# Side-chain preferences of a nanobody modelled against an ACT domain

A phenylalanine on a β-strand marks the site studied here, lying among other hydrophobic side chains with several arginines nearby. It belongs to the target, an ACT domain-containing protein from the PVC group of bacteria, and the binder is a 115-residue nanobody. Nothing here is measured: the structures are predicted, and each effect is a computed assessment of the modelled interface.

Target sequence: MGSTLFFLYEDRPGVIGAIGRLLADAHINIEDMRNPHDRETNRSLAILKVNQQVSTEVMERIRTEITARAAFYIKF

Starting nanobody: EVQLVESGGGLVQAGESLRLSCAASGSTGEILEMGWYRQPPGKQREGVAAIISKDLPVYAESVKGRFAISKANAKNTVYLQMNSLRPEDTAVYYCKVDLDRGLYWGQGTQVTVSS

Numbering runs sequentially along each chain and follows no antibody scheme. The phenylalanine is target F72, and at the start it is met by binder Y37, A50, I52 and V58. Binder E30, D98 and D100 form salt bridges with target R43, R63 and R69, respectively. Every change is to the binder, and each mutant is compared with the working design, the best one up to that point.

## CDR1, CDR2 and the strand face

The first mutant, L32→D in CDR1, leaves predicted affinity about the same. The leucine lies against target L8 and R69, whereas the aspartate gives up L8 and forms salt bridges with R43 and R69. Binder E30 also reaches R69, but I52 leaves F72. Charge pairing may simply offset lost packing, and the starting design stays in place.

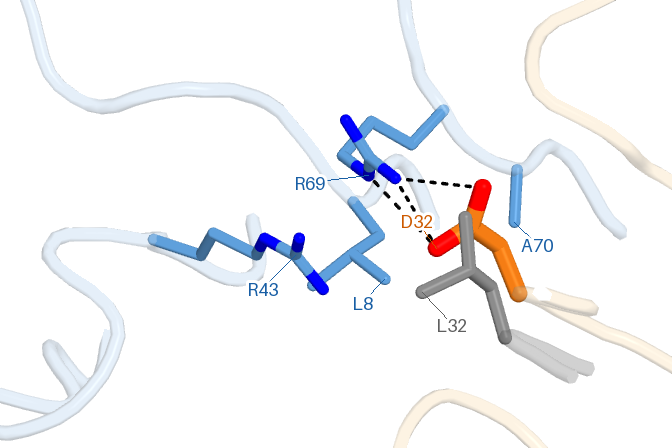
L32→D near target L8, R43, R69 and A70, with the old side chain in gray, the new one in orange and target residues in blue. In every panel, a dashed line is a polar contact in that particular model; the text goes by what most predictions agree on, which may be fewer bonds.

With E33→V, V58→L and L103→E together, predicted affinity is lower. V33 settles against target A70, and E103 in CDR3 forms a salt bridge with R63. In CDR2, however, L58 retains only F6 of the valine's two aromatic partners, and I52 moves from F72 to L45. Poorer coverage of F72 is a plausible cause, though no change is isolated.

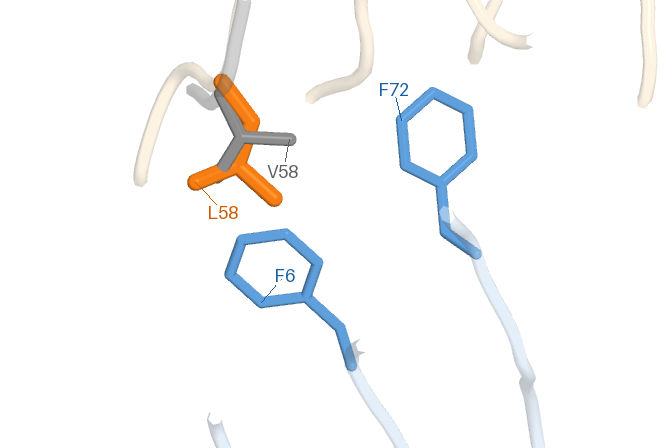
V58→L beside target F6 and F72.

Pairing E33→L with A50→M also gives lower predicted affinity. Originally, E33 only grazes target A70, A71 and F72, while A50 in CDR2 rests on F72. The mutant cannot be placed reliably, so its contacts are unknown. Methionine may crowd the ring, but either change could be responsible.

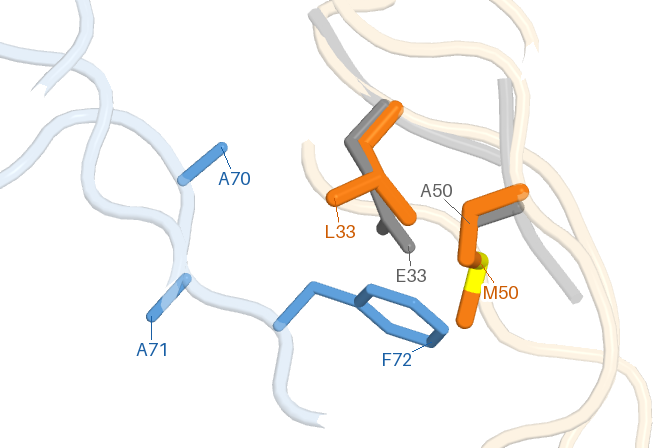
E33→L and A50→M with target A70, A71 and F72.

For I52→Y, predicted affinity is much lower. The CDR2 isoleucine contacts target F6 and F72, and with tyrosine there is no dependable model of the complex. A long, rigid ring is probably too bulky for this space.

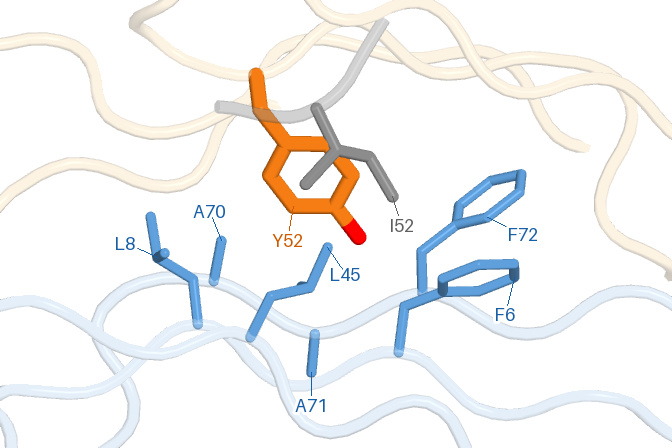
I52→Y amid target F6, L8, L45 and F72.

Predicted affinity is lower with V58→M alone. Like leucine before it, methionine keeps target F6 and loses F72, and a new salt bridge from binder K54 to target D38 does not compensate. A compact side chain seems better able to meet both rings.

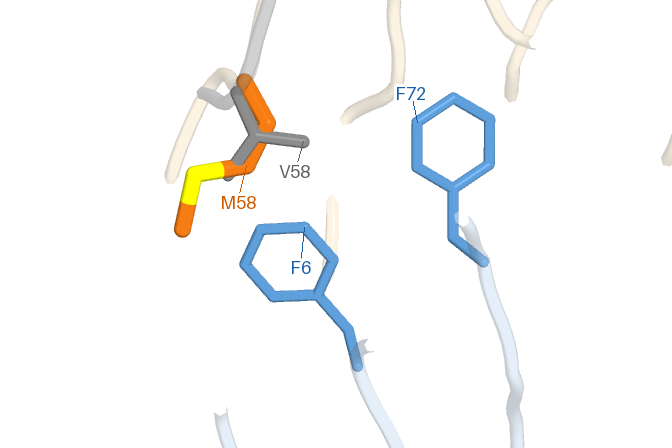
V58→M next to target F6 and F72.

## The arginine-rich rim

In CDR3, L103→Q yields higher predicted affinity and becomes the working design. Leucine hardly reaches target R63, and glutamine only brushes E60 and R63, while binder D98 loses its salt bridge to R63. An amide may suit this charged helix surface, but the contacts do not explain the gain.

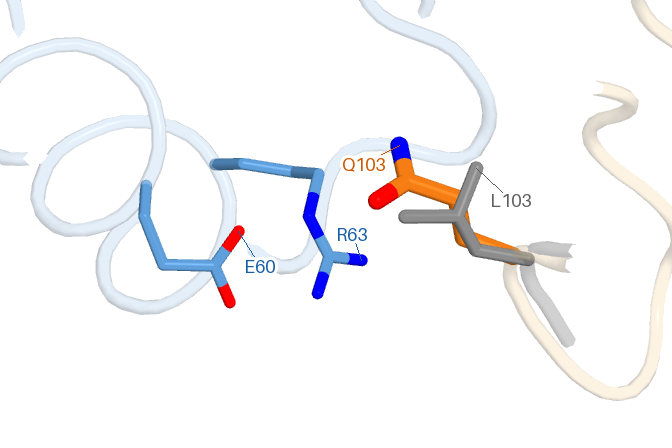
L103→Q facing target E60 and R63.

The next mutant combines L32→D, E33→Q and L56→F, and its predicted affinity is lower. The nanobody shifts on the target: D32 meets A70 instead of L8 and R69, Q33 moves from A70 to F72, and F56 in CDR2 extends from a marginal contact with L45 to cover P36, L45 and I47.

In the binder framework, Y37 exchanges target F72 and Y73 for I74, and R45 loses its backbone hydrogen bond to Y73, although G47 gains one to K75. This rearrangement may cost more than the new contacts return.

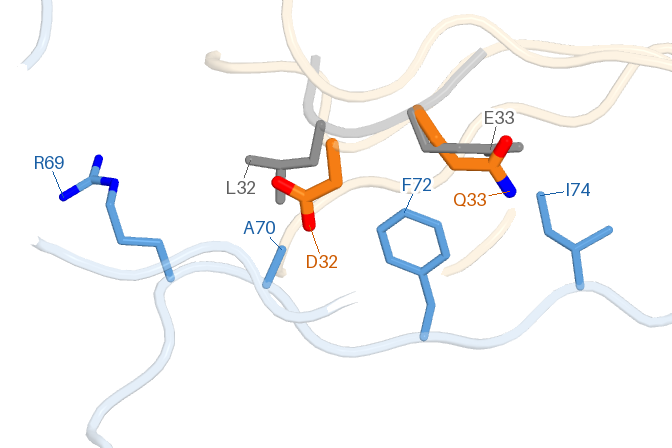
L32→D and E33→Q with target R69, A70, F72 and I74, the old binder laid onto the new pose.

When L32→D is paired with L99→I in CDR3, predicted affinity is higher, and both changes are carried forward. D32 now keeps the leucine's contacts with target L8 and R69 while adding salt bridges to R43 and R69. Position 99 goes from a glancing contact with R69 to no persistent one.

Binder E30 replaces D100 as a partner of R69, and binder R101 gains a salt bridge to target E10 and a backbone hydrogen bond to R63. Because L32→D alone was neutral in the starting design, the gain may depend on I99, Q103 or both.

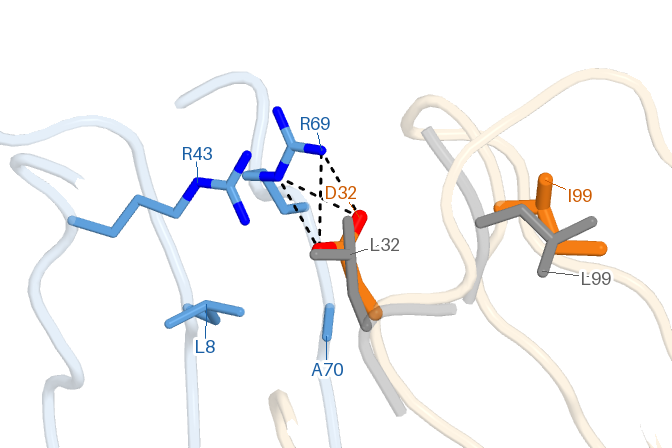
L32→D and L99→I, with target L8, R43, R69 and A70.

Little happens to predicted affinity with S53→G, R101→K and G102→T, which are not kept. K101 loses the arginine's salt bridge to target E10 and adds contact with T67, but retains the backbone bond to R63 and still holds a positive charge near R69. G53, like the serine, only skims L8, and T102 makes a faint new contact with R63. The E10 salt bridge appears dispensable in this setting.

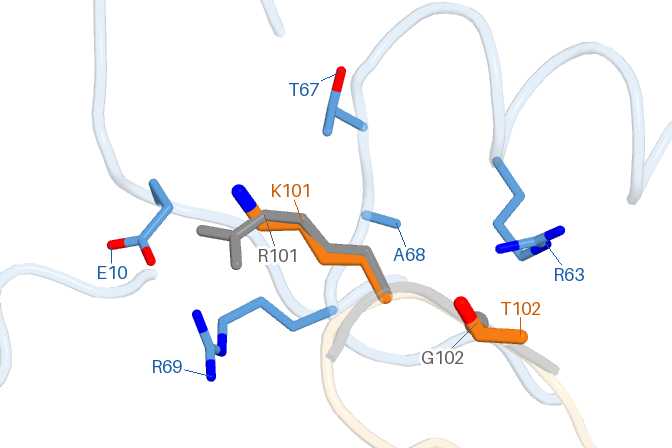
R101→K and G102→T near target E10, R63, T67 and R69.

After D32→I, predicted affinity is much lower. Isoleucine still touches target R69 but loses L8 and the salt bridges to R43 and R69. In CDR3, R101 parts from E10, and D98 loses a hydrogen bond to the backbone of A71. Since leucine was tolerated here earlier, lost charge may be only part of the reason, with isoleucine's β-branched shape also fitting poorly.

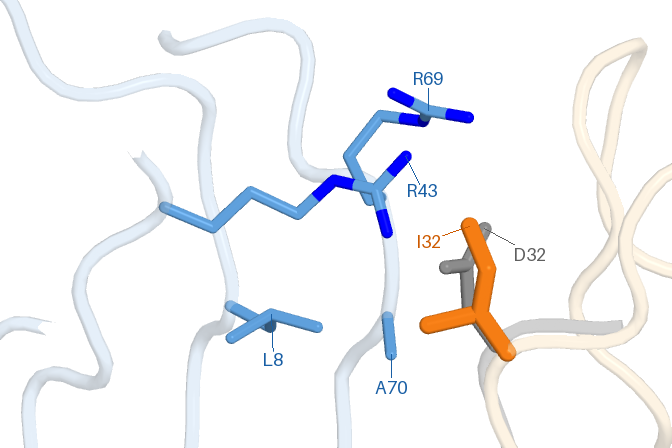
D32→I among target L8, R43, R69 and A70.

## The aromatic patch and its border

Shortening the side chain with V58→A makes predicted affinity lower. Alanine reaches target F6 but not F72, and the bond from binder D98 to A71 is again absent. Both longer and shorter replacements have now lost F72, suggesting that this position needs a particular size.

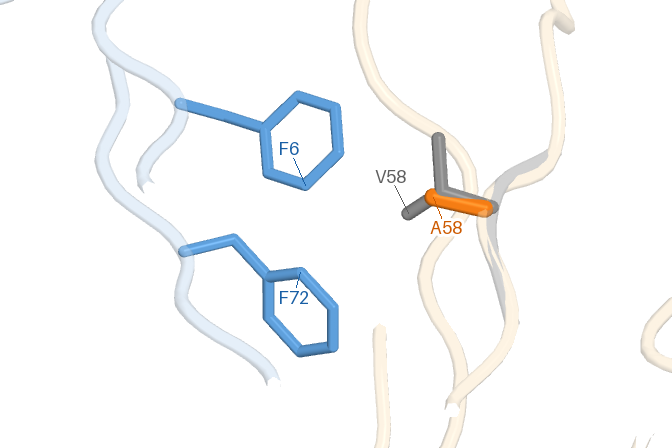
V58→A opposite target F6 and F72.

A mutant carrying E30→D, D32→W and I52→V has much lower predicted affinity. The shorter D30 loses the glutamate's salt bridges to target R43 and R69. W32 lies along L8, R43 and R69 but cannot pair with their charges, and V52 leaves F6 for a slight contact with F72. Removing CDR1's charge pairing probably matters, although its effect cannot be separated from the loss in CDR2.

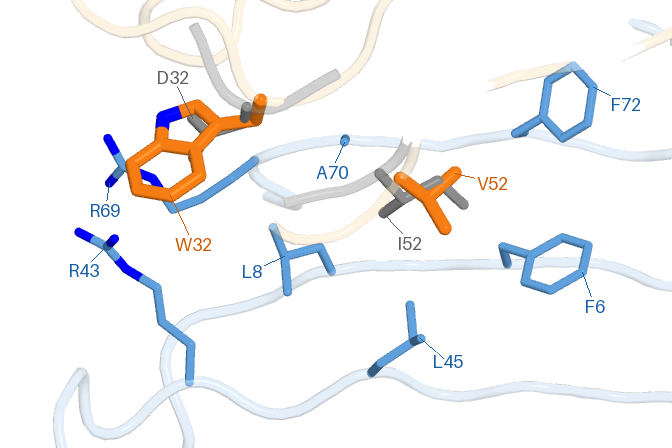
D32→W and I52→V with target F6, L8, R43, R69 and F72.

Predicted affinity is also much lower for A50→W. Alanine sits directly against target F72, and the tryptophan mutant has no trustworthy bound arrangement. Together with the earlier methionine mutant, this suggests there is little room above the ring.

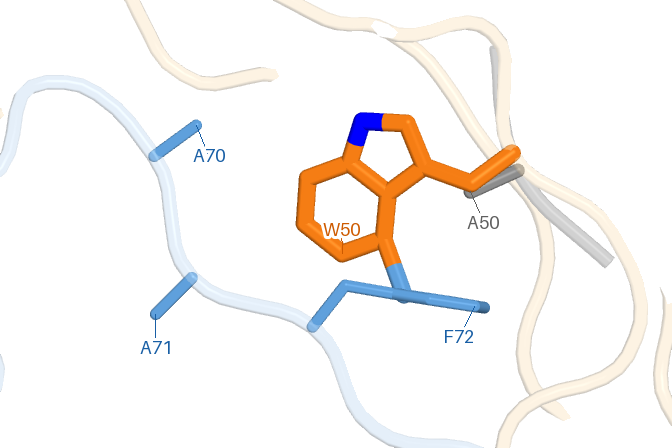
A50→W alongside target A70, A71 and F72.

## CDR3 and the edges of the site

Combining E30→Y with R101→E results in lower predicted affinity. E101 turns the like-charge approach to target R69 into a salt bridge and keeps the backbone bond to R63, but loses the pairing with E10. Y30 makes only faint contact with R43 and R69, where glutamate formed salt bridges. The new charge pair may not repay these losses, but neither change is tested alone.

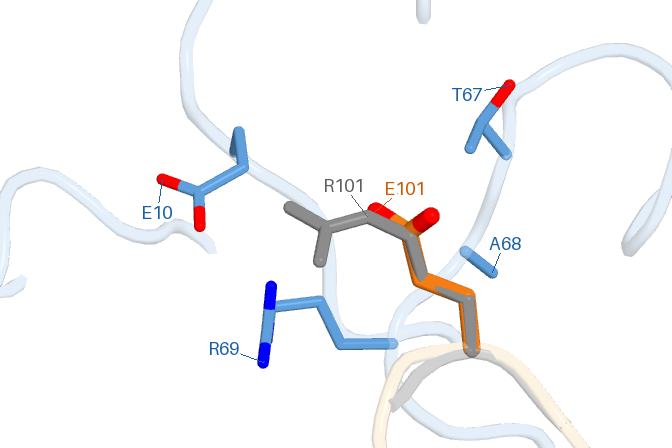
R101→E near target E10, T67, A68 and R69.

Q103→P makes no appreciable difference to predicted affinity, so glutamine stays. Both residues rest against target R63 in this background, which suggests that the amide is not essential.

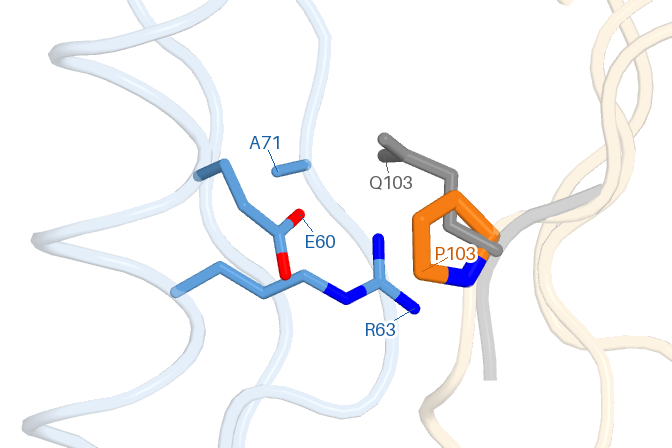
Q103→P with target E60, R63 and A71.

With V58→P and G102→A, predicted affinity is essentially unchanged, and neither is adopted. Proline, close to valine in size, preserves contact with both target F6 and F72, consistent with the size preference inferred above. Position 102 has no lasting contact as either glycine or alanine. Elsewhere, binder I52 gains L45 and A70, while A60 leaves I74.

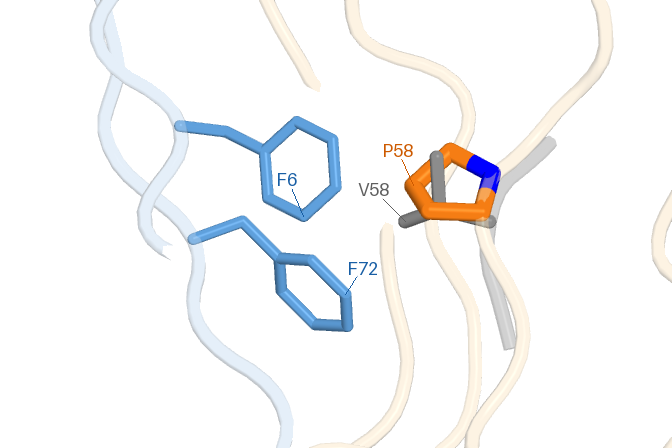
V58→P against target F6 and F72.

E33→L, L56→F and R101→Y together give higher predicted affinity and enter the working design. L33 extends the glutamate's contact with target A70 to F72, and F56 covers L45 and I47, which the leucine scarcely engaged. Y101 keeps the backbone bond to R63, hydrogen-bonds to E10 and R69, and lies along T67, A68 and R69, removing the repulsion between the two arginines.

Binder Y37 also gains a hydrogen bond to the backbone of target Y73, and Q103 gains one to E60. Broader hydrophobic coverage and a better charge match are both plausible contributors. None of the changes can take sole credit, and L33 and F56 each appeared earlier in unfavorable combinations.

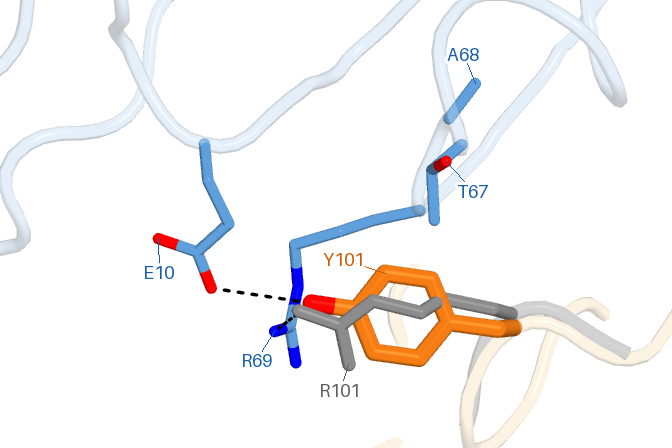
R101→Y beside target E10, T67, A68 and R69.

On its own, S53→G in CDR2 leaves predicted affinity where it was. Serine and glycine are both at the very edge of contact with target L8, so this side chain probably contributes little. Serine is retained.

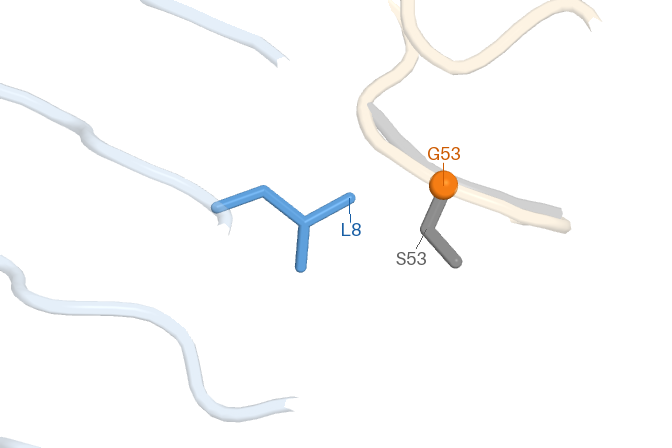
S53→G near target L8.

## The interface as a whole

The best design overall carries L32→D, E33→L, L56→F, L99→I, R101→Y and L103→Q. Its interface is modelled with confidence, and its predicted affinity is much higher than that of the starting nanobody.

Final nanobody: EVQLVESGGGLVQAGESLRLSCAASGSTGEIDLMGWYRQPPGKQREGVAAIISKDFPVYAESVKGRFAISKANAKNTVYLQMNSLRPEDTAVYYCKVDIDYGQYWGQGTQVTVSS

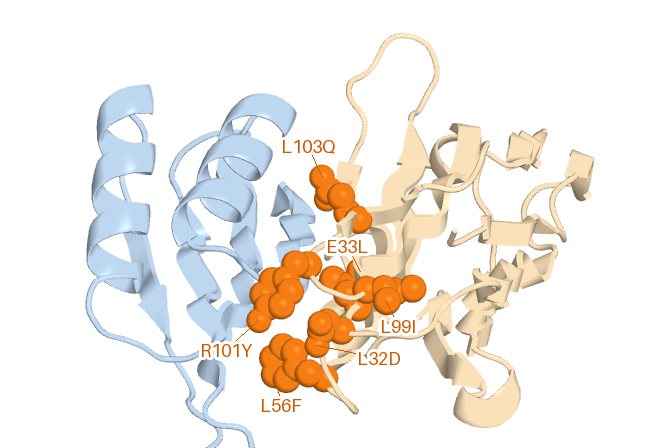
The final complex, with the target in pale blue, the binder in pale orange and side chains that differ from the start as orange spheres.

The predictions favor a close hydrophobic fit around target F6 and F72: a small residue at binder position 50, isoleucine at 52, and valine or the similarly compact proline at 58. The best combination widens this patch with L33 over target A70 and F72, and F56 over L45 and I47. Binder Y37, R45, K96 and D98 add hydrogen bonds along the same target strand, at A71 and Y73.

At the rim, the models favor acidic residues at binder positions 30 and 32, facing target R43 and R69. A neutral, hydrogen-bonding aromatic at 101 appears to suit target E10 and R69, and glutamine or proline serves at 103, next to R63. Binder positions 53 and 102 seem tolerant of the small residues tried.

The changes to avoid, by these predictions, are bulky side chains at binder positions 50 and 52, residues at 58 that lose F72, and replacements that strip CDR1 of its salt bridges to the target's arginines.